Designing a nanobody against canid prostate and testis expressed protein 1-like

The target is prostate and testis expressed protein 1-like from Canidae, possibly a single domain of it: MTEIIQCRMCHLQFPGEKCSRGRGFCIATENEVCMTGRIFKKDGTPWLTFMGCLEKCANVDKIKWSIYLVKFRCCRGYDLCNESL

The starting binder is a 125-residue nanobody: QVQLVESGGGSVQAGGSLRLSCAASGKDSNFASMGWFRQAPGKEREGVAALNDILGNLYYADSVKGRFTVSLDNAKNTVYLQMNSLKPEDTALYYCAAFEVILFTLSKASDYDYWGQGTQVTVSA

The predicted pose of the binder on its target:
């Protein structure tokens, strides 16, 4: 039997603020984990945060996307564990 | 400021193929999530296909799996929908939609902030 957990869902969150769009939760299936992604501008300043459920999540510090850098963090230890990432 | 422009619609006989394009233009037109929706007369708008550029995830409605393929050309900031084995039930106005950050599934239309004007696809028997 595979445990199912809930993860924080947020489509869009600005630095230092509460979730602006899509606040809720998603159900991580047996192949998914909770995740938090952070997007940084070229100069290192934070731009956006997003949270959700993701299959094949890995902790990564420097994914290039457009002119931005993206950091991922993953967790599965308890419900909504990604809120603190 | 941001514009999405669809193209590639038209009329085709059942079994045929069409490729739709959606070009994003304007300042800060970098979108992590892009998708295709369609609306047939008298029906609700439904999600067809979506992709996430950061993670490379692809999502499809059950009714189009195996027949439609969504893809992205980052160099041209253009998303495509290849539609094969078309059926009369695929007849609809097809819309491109976009959002700055990740949408984790074939999301609801209300999750997207940016929309194109739509391109008509008509499939005759």
């Amino acid at each position: 039997m595979t445990e199912i957990i809930q993860c924080r869902m947020c489509h869009l969150q600005f630095p230092g603020e509460k979730c602006s769009r899509g606040r809720g939760f998603c159900i991580a299936t047996e192949n998914e984990v909770c995740m938090t992604g952070r997007i940084f501008k070229k100069d290192g300043t934070p731009w956006l945060t997003f949270m959700g459920c993701l299959e094949k999540c890995a902790n990564v510090d420097k994914i290039k996307w457009s002119i931005y850098l993206v950091k991922f963090r993953c967790c599965r230890g308890y419900d909504l564990c990604n809120e603190s990432l | 400021q941001v514009q999405l422009v669809e193209s590639g619609g038209g009329s085709v006989q059942a079994g045929g193929s069409l490729r739709l394009s959606c070009a994003a233009s304007g300042k800060d037109s970098n979108f992590a999530s892009m998708g295709w929706f369609r609306q047939a007369p008298g029906k609700e708008r439904e999600g067809v296909a979506a992709l996430n550029d950061i993670l490379g995830n692809l999502y499809y409605a059950d009714s189009v799996k195996g027949r439609f393929t969504v893809s992205l050309d980052n160099a041209k900031n253009t998303v495509y929908l290849q539609m094969n084995s078309l059926k009369p039930e695929d007849t609809a106005l097809y819309y491109c939609a976009a959002f700055e950050v990740i949408l984790f599934t074939l999301s609801k239309a209300s999750d997207y902030d940016y929309w194109g004007q739509g391109t008509q696809v008509t499939v005759s028997a």

The site includes the target's strand residues His11, Leu12, Ile39, Leu48, Phe50, Leu54, Trp65, Val70 and Phe72, and its loop residues Arg21 and Glu55. Initially, the binder's CDR1 and CDR2 loops lie around target Trp65 and its neighbours, while CDR3 covers target His11, Arg21 and Phe50. Numbering is sequential along each chain, with no antibody scheme.

All structures and binding effects here come from computation, not experiment. Each variant is built on and compared with the parent sequence, the best design up to that point.

What does mutating valine 101 to alanine in CDR3 do? It is predicted to be neutral. The valine rests against target Leu48 and Phe50, whereas the alanine only grazes target His11, Leu12 and Leu48, so the valine's extra bulk seems dispensable. The parent sequence stays.

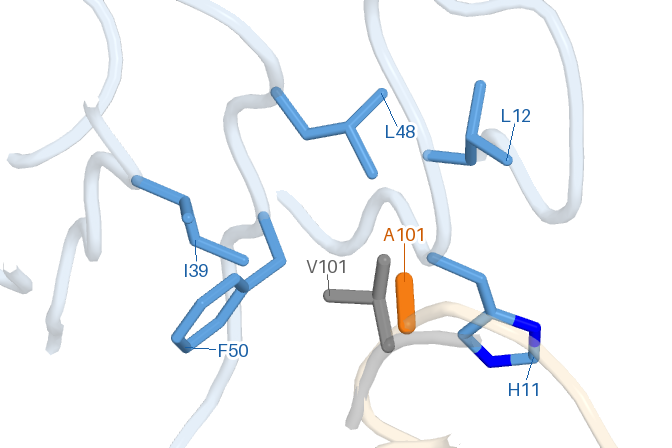
Valine 101 to alanine near target His11, Leu48 and Phe50, with the old side chain gray, the new one orange and target residues blue. These views use one predicted model apiece and draw its polar contacts as dashes; the text counts only contacts that most of the models share.

What about phenylalanine 31 to valine, valine 101 to methionine and serine 110 to tryptophan together? This variant is a poorer predicted binder and is dropped. In the parent, binder Phe31 and Ser110 just brush target Trp65 and Arg21 respectively, and Val101 meets target Leu48 and Phe50. The variant cannot be placed reliably. Methionine or tryptophan may crowd the interface, but no single mutation can be blamed.

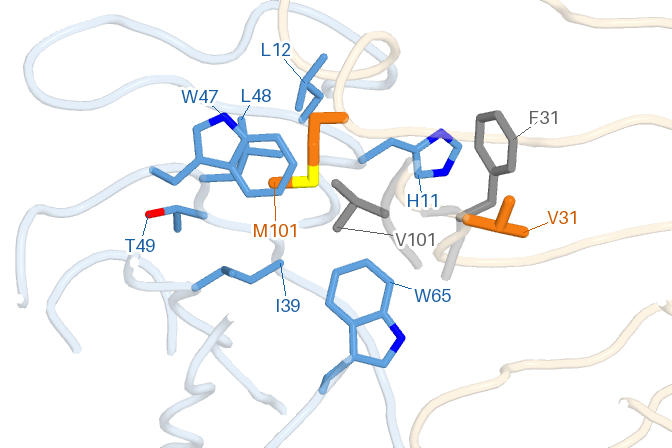
Valine 101 to methionine and phenylalanine 31 to valine, overlaid on the parent's pose near target Leu12, Leu48 and Trp65.

How does a variant with asparagine 30 to tryptophan, isoleucine 102 to valine and tyrosine 112 to tryptophan fare? It outperforms in silico and becomes the parent sequence. Binder position 30 trades a hydrogen bond to target Ser66 for a light touch on Trp65, position 102 loses steady contact with target Phe50, and Trp112 now skims target Arg21. Binder Phe104 also reaches target Cys53. These modest changes do not clearly explain the gain.

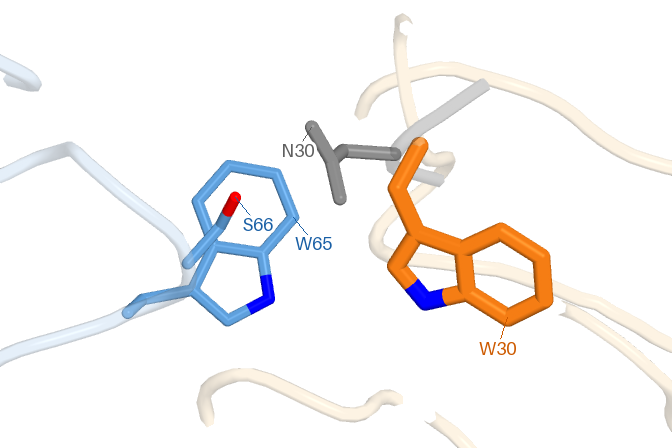
Asparagine 30 to tryptophan beside target Trp65 and Ser66.

What follows from phenylalanine 104 to leucine, aspartate 111 to glycine and aspartate 113 to glycine? The combination is predicted to be strongly deleterious, with no dependable pose, and is discarded. In the parent, binder Phe104 lies against target Met9, Gly52 and Cys53, Asp111 against target His11, and Asp113 forms a salt bridge with target Arg21. Lost charge, lost aromatic surface and a floppier CDR3 could all contribute.

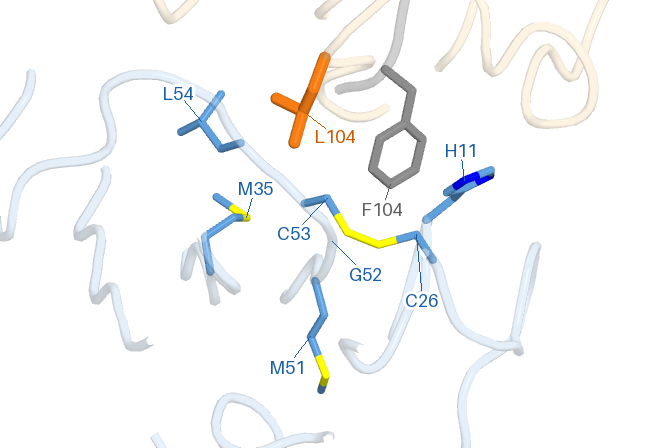
Phenylalanine 104 to leucine near target Met51, Gly52 and Cys53.

What is the effect of asparagine 57 to arginine in CDR2? It gives a better predicted binder and is carried forward. The asparagine hardly reaches target Leu54, while the arginine lies along it and hydrogen-bonds to the backbone of target Glu55. A long carbon chain with a hydrogen-bond donor at its tip seems to suit this spot, even though binder Phe104 loses contact with target Cys53.

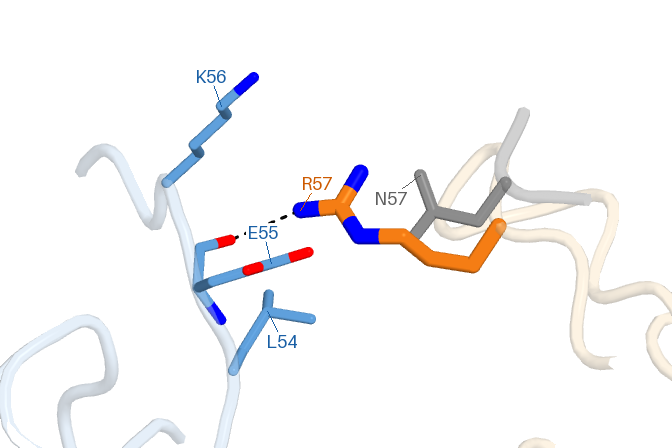
Asparagine 57 to arginine beside target Leu54, Glu55 and Lys56.

What happens with aspartate 53 to phenylalanine, isoleucine 54 to leucine and leucine 55 to phenylalanine? The variant underperforms badly in silico and is not kept. In the parent, binder Asp53 hydrogen-bonds to target Trp65, Ile54 nestles against target Trp65, Val70 and Phe72, and Leu55 touches target Leu54 and Phe72. No trustworthy complex emerges for the variant. Phenylalanine cannot make the aspartate's hydrogen bond, and the new rings may overfill the space.

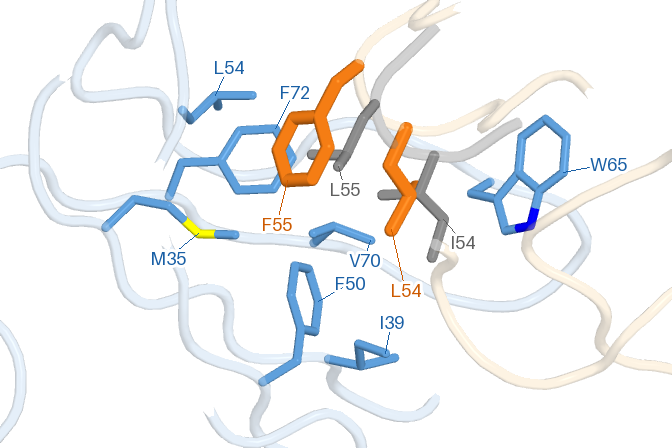
Isoleucine 54 to leucine and leucine 55 to phenylalanine near target Leu54, Trp65, Val70 and Phe72.

How does alanine 32 to isoleucine in CDR1 turn out? It is predicted to be deleterious, so the parent keeps alanine. Both side chains contact target Trp65, but the surroundings change. Binder Ile54 gains target Ile39 and Phe50 while losing Phe72, and binder Val101 gains target His11. Binder Asp111 loses its backbone hydrogen bond to target Arg21. In this background, the added bulk may push neighbours into a less favorable fit.

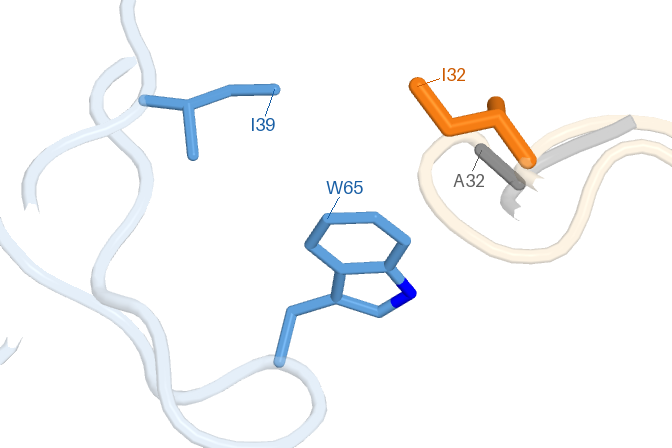
Alanine 32 to isoleucine near target Ile39 and Trp65.

What does tryptophan 30 to histidine change? The variant performs about equally in silico, and tryptophan stays. The tryptophan leans on target Ser66, the histidine on target Tyr68. Elsewhere, binder Ile54 gains target Ile39 and Phe50, and Leu103 moves from target His11 to Phe50, while binder Val101 and Val102 lose target Leu12 and Phe50 respectively. Position 30 apparently accepts either ring.

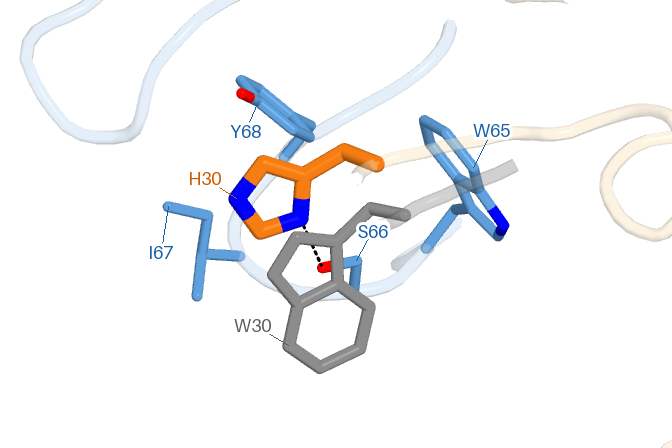
Tryptophan 30 to histidine near target Trp65, Ser66 and Tyr68.

What comes of isoleucine 54 to leucine, phenylalanine 99 to threonine and valine 102 to threonine? This is a much poorer predicted binder, with an uncertain pose, and it is set aside. In the parent, binder Ile54 meets target Trp65, Val70 and Phe72, Phe99 lies against target Arg21, and Val102 now rests on target Phe50. Threonine resembles valine in shape, but its hydroxyl may be unwelcome beside that ring. This variant alone cannot separate the causes.

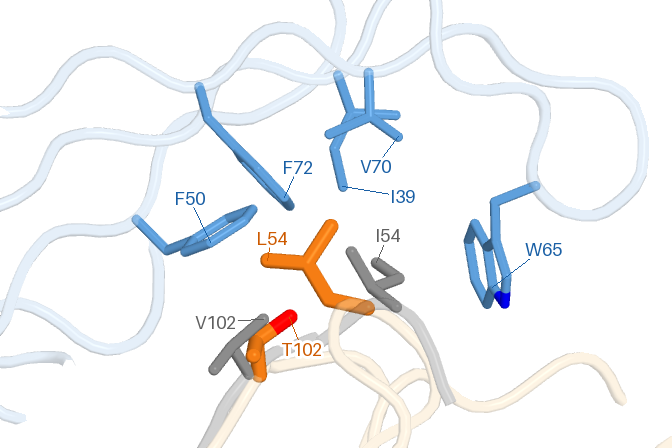
Isoleucine 54 to leucine and valine 102 to threonine, overlaid on the parent's pose near target Phe50, Trp65 and Phe72.

And isoleucine 54 to valine with leucine 55 to glycine and arginine 57 to alanine? The set is predicted to be highly deleterious and is not adopted. It shortens the side chains that cover target Leu54, Trp65, Val70 and Phe72, and removes the group that bonds to the backbone of target Glu55. The model finds no convincing placement, plausibly because too little of CDR2 remains to cover this hydrophobic surface.

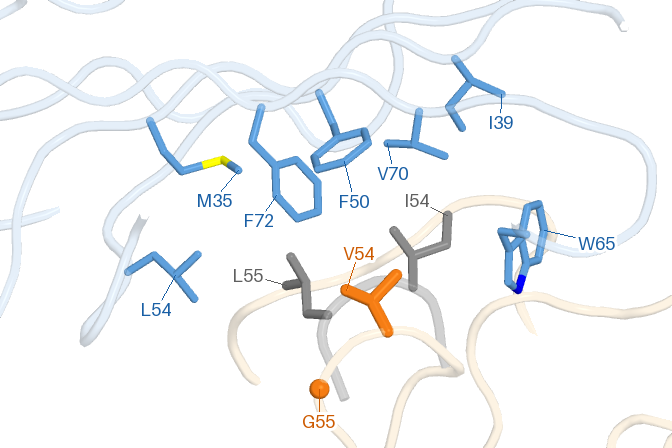
Isoleucine 54 to valine and leucine 55 to glycine, overlaid on the parent's pose near target Leu54, Trp65 and Phe72.

What results from isoleucine 54 to leucine, phenylalanine 99 to threonine and valine 101 to alanine? The variant is a better predicted binder and becomes the parent sequence. Binder Leu54 keeps the isoleucine's partners and adds target Ile39 and Phe50. Binder Thr99 hydrogen-bonds to target Arg21, where the phenylalanine simply leaned on it. Binder Ala101 gives up target Leu48 and Phe50, keeps Leu12 and adds His11.

Nearby, binder Val102 and Leu103 form backbone-to-backbone hydrogen bonds with target His11, and Leu103 gains target Phe50, while binder Phe104 leaves target Met35, Phe50 and Met51. The smaller alanine may let CDR3 settle against the strand, though it was neutral alone. The mutations at 54 and 99 also appeared alongside threonine 102, so that earlier loss probably reflects threonine 102, the absence of alanine 101, or both.

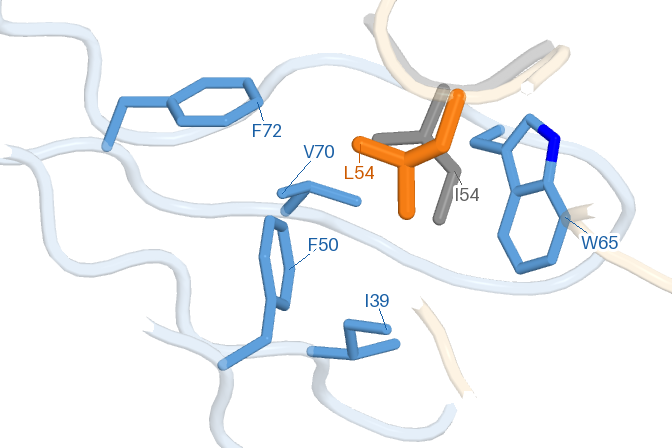
Isoleucine 54 to leucine among target Ile39, Phe50, Trp65, Val70 and Phe72.

How does leucine 103 to arginine fare? It underperforms severely in silico, so leucine remains. The leucine touches target His11 and Phe50 and pairs its backbone with His11, whereas the arginine variant has no reliable pose. A positive charge probably suits this partly hydrophobic spot poorly, especially with target Arg21 nearby.

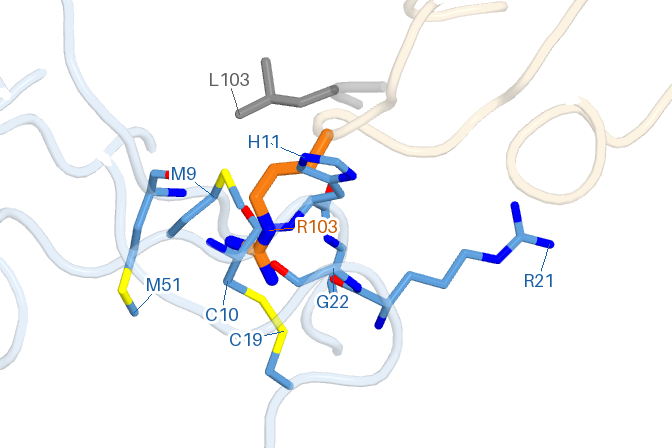
Leucine 103 to arginine, overlaid on the parent's pose near target His11, Arg21 and Met51.

What about aspartate 111 to glutamate? The mutation is predicted to be strongly deleterious and is left out. The aspartate only skims target His11 and Arg21, while the glutamate hydrogen-bonds to His11 and makes a backbone hydrogen bond with Arg21. However, the pose shifts. Binder Ala32 loses target Trp65, binder Leu54 loses target Phe72, and binder Leu103 loses its backbone pairing with target His11. The new bonds seem to come at the expense of the wider fit.

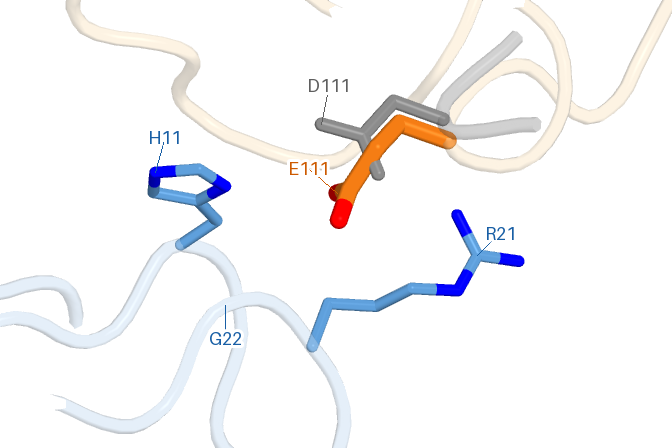
Aspartate 111 to glutamate beside target His11, Arg21 and Gly22.

What does leucine 54 to phenylalanine do in CDR2? It yields a far poorer predicted binder, which cannot be docked with confidence and is dropped. The leucine sits among target Ile39, Phe50, Trp65, Val70 and Phe72. Phenylalanine is also hydrophobic, but its rigid ring is probably too large or the wrong shape for this pocket.

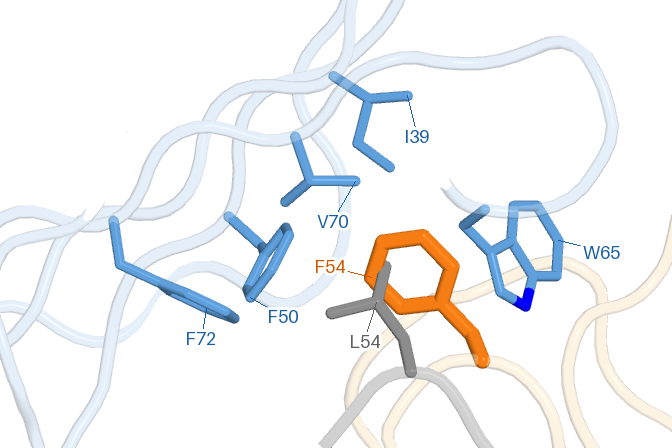
Leucine 54 to phenylalanine among target Ile39, Phe50, Trp65, Val70 and Phe72.

And leucine 54 to valine? This variant also underperforms heavily in silico, and leucine is retained. The pose again becomes uncertain. Valine is probably too short to span the pocket from target Ile39 to Phe72. Since isoleucine and leucine both support a modelled complex, the pocket appears to want an aliphatic side chain of their size.

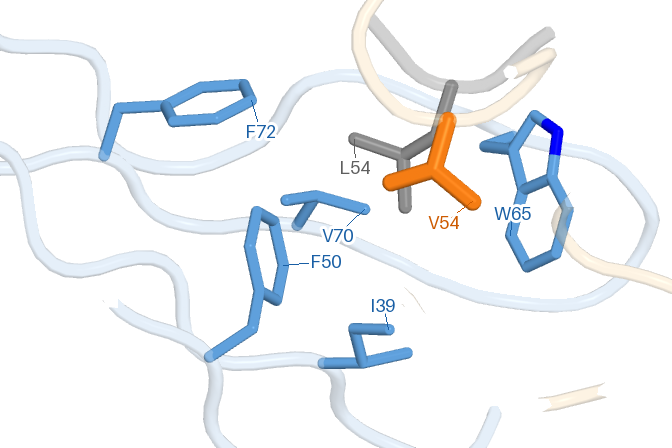
Leucine 54 to valine, overlaid on the parent's pose among target Ile39, Phe50, Trp65, Val70 and Phe72.

What happens with arginine 57 to asparagine, valine 102 to arginine and aspartate 111 to threonine? Together they are predicted to be very deleterious, leaving no credible pose, and the parent stands. Binder Arg57 had bonded to the backbone of target Glu55, and Asp111 had brushed target His11 and Arg21. Binder Val102, paired with the backbone of target His11, had sat against target Ile39, Leu48 and Phe50. Burying arginine there is likely costly, but the variant also undoes the earlier gain at position 57.

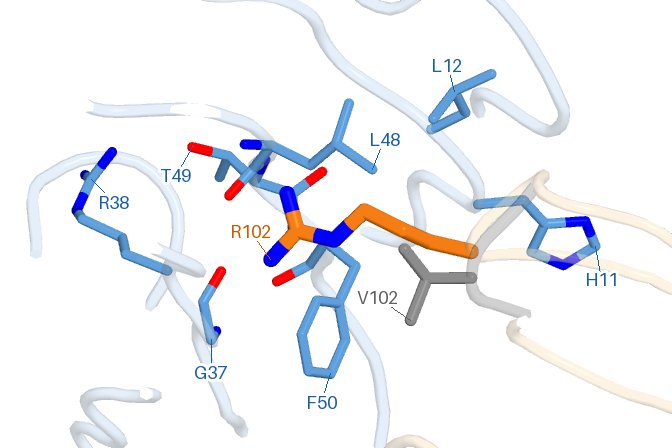
Valine 102 to arginine, overlaid on the parent's pose near target His11, Leu48 and Phe50.

How does alanine 32 to isoleucine fare in the current parent? It outperforms in silico and is carried forward. Both residues again contact target Trp65, so the contacts do not explain the reversal. The parent has since acquired Leu54, Thr99 and Ala101, which may accommodate the larger side chain. A mutation's effect can depend on the sequence around it.

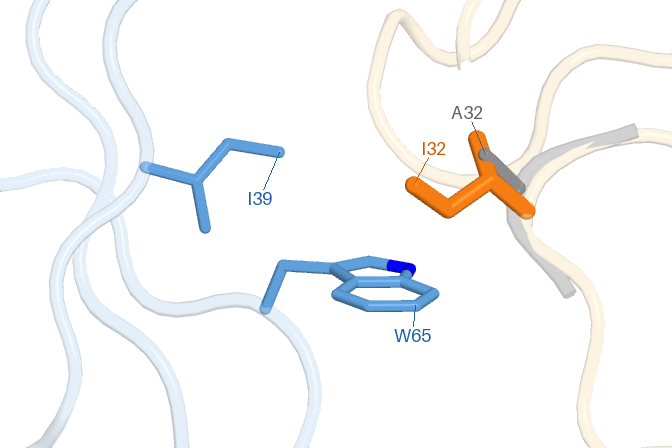
Alanine 32 to isoleucine beside target Trp65 and Ile39.

This variant is the best overall, a far better predicted binder than the start, although its modelled interface is only moderately confident. It carries Trp30, Ile32, Leu54, Arg57, Thr99, Ala101, Val102 and Trp112.

Its sequence is: QVQLVESGGGSVQAGGSLRLSCAASGKDSWFISMGWFRQAPGKEREGVAALNDLLGRLYYADSVKGRFTVSLDNAKNTVYLQMNSLKPEDTALYYCAATEAVLFTLSKASDWDYWGQGTQVTVSA

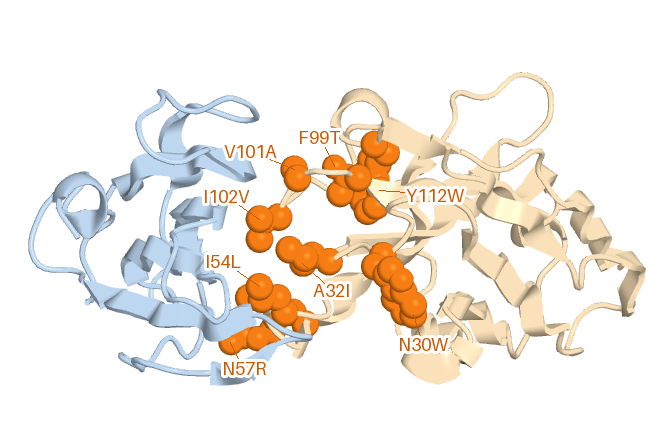
The final complex, with the target pale blue, the binder pale orange and side chains that differ from the start as orange spheres.

So what does this target want from a binder? Around CDR2, the predictions favor leucine at binder position 54, filling the pocket of target Ile39, Phe50, Trp65, Val70 and Phe72. Beside it, binder Leu55 covers target Leu54 and Phe72, Asp53 hydrogen-bonds to target Trp65, and Arg57 reaches the backbone of target Glu55. Isoleucine at binder position 32 is favored against target Trp65, but only in the later background.

In CDR3, the predictions favor a small residue at 101, followed by hydrophobic Val102 and Leu103, which pair with the backbone of target His11 and cover target Phe50. Target Arg21 is met by polar and acidic partners: binder Thr99, the backbone bond involving Asp111, and the salt bridge from Asp113.

The predictions argue against phenylalanine or valine at binder position 54, arginine at 103 and glutamate at 111. Less certainly, because these changes came in groups, they disfavor polar or charged residues at 102, phenylalanines at 53 and 55, trimming the CDR2 side chains, and replacing the CDR3 aspartates with glycine.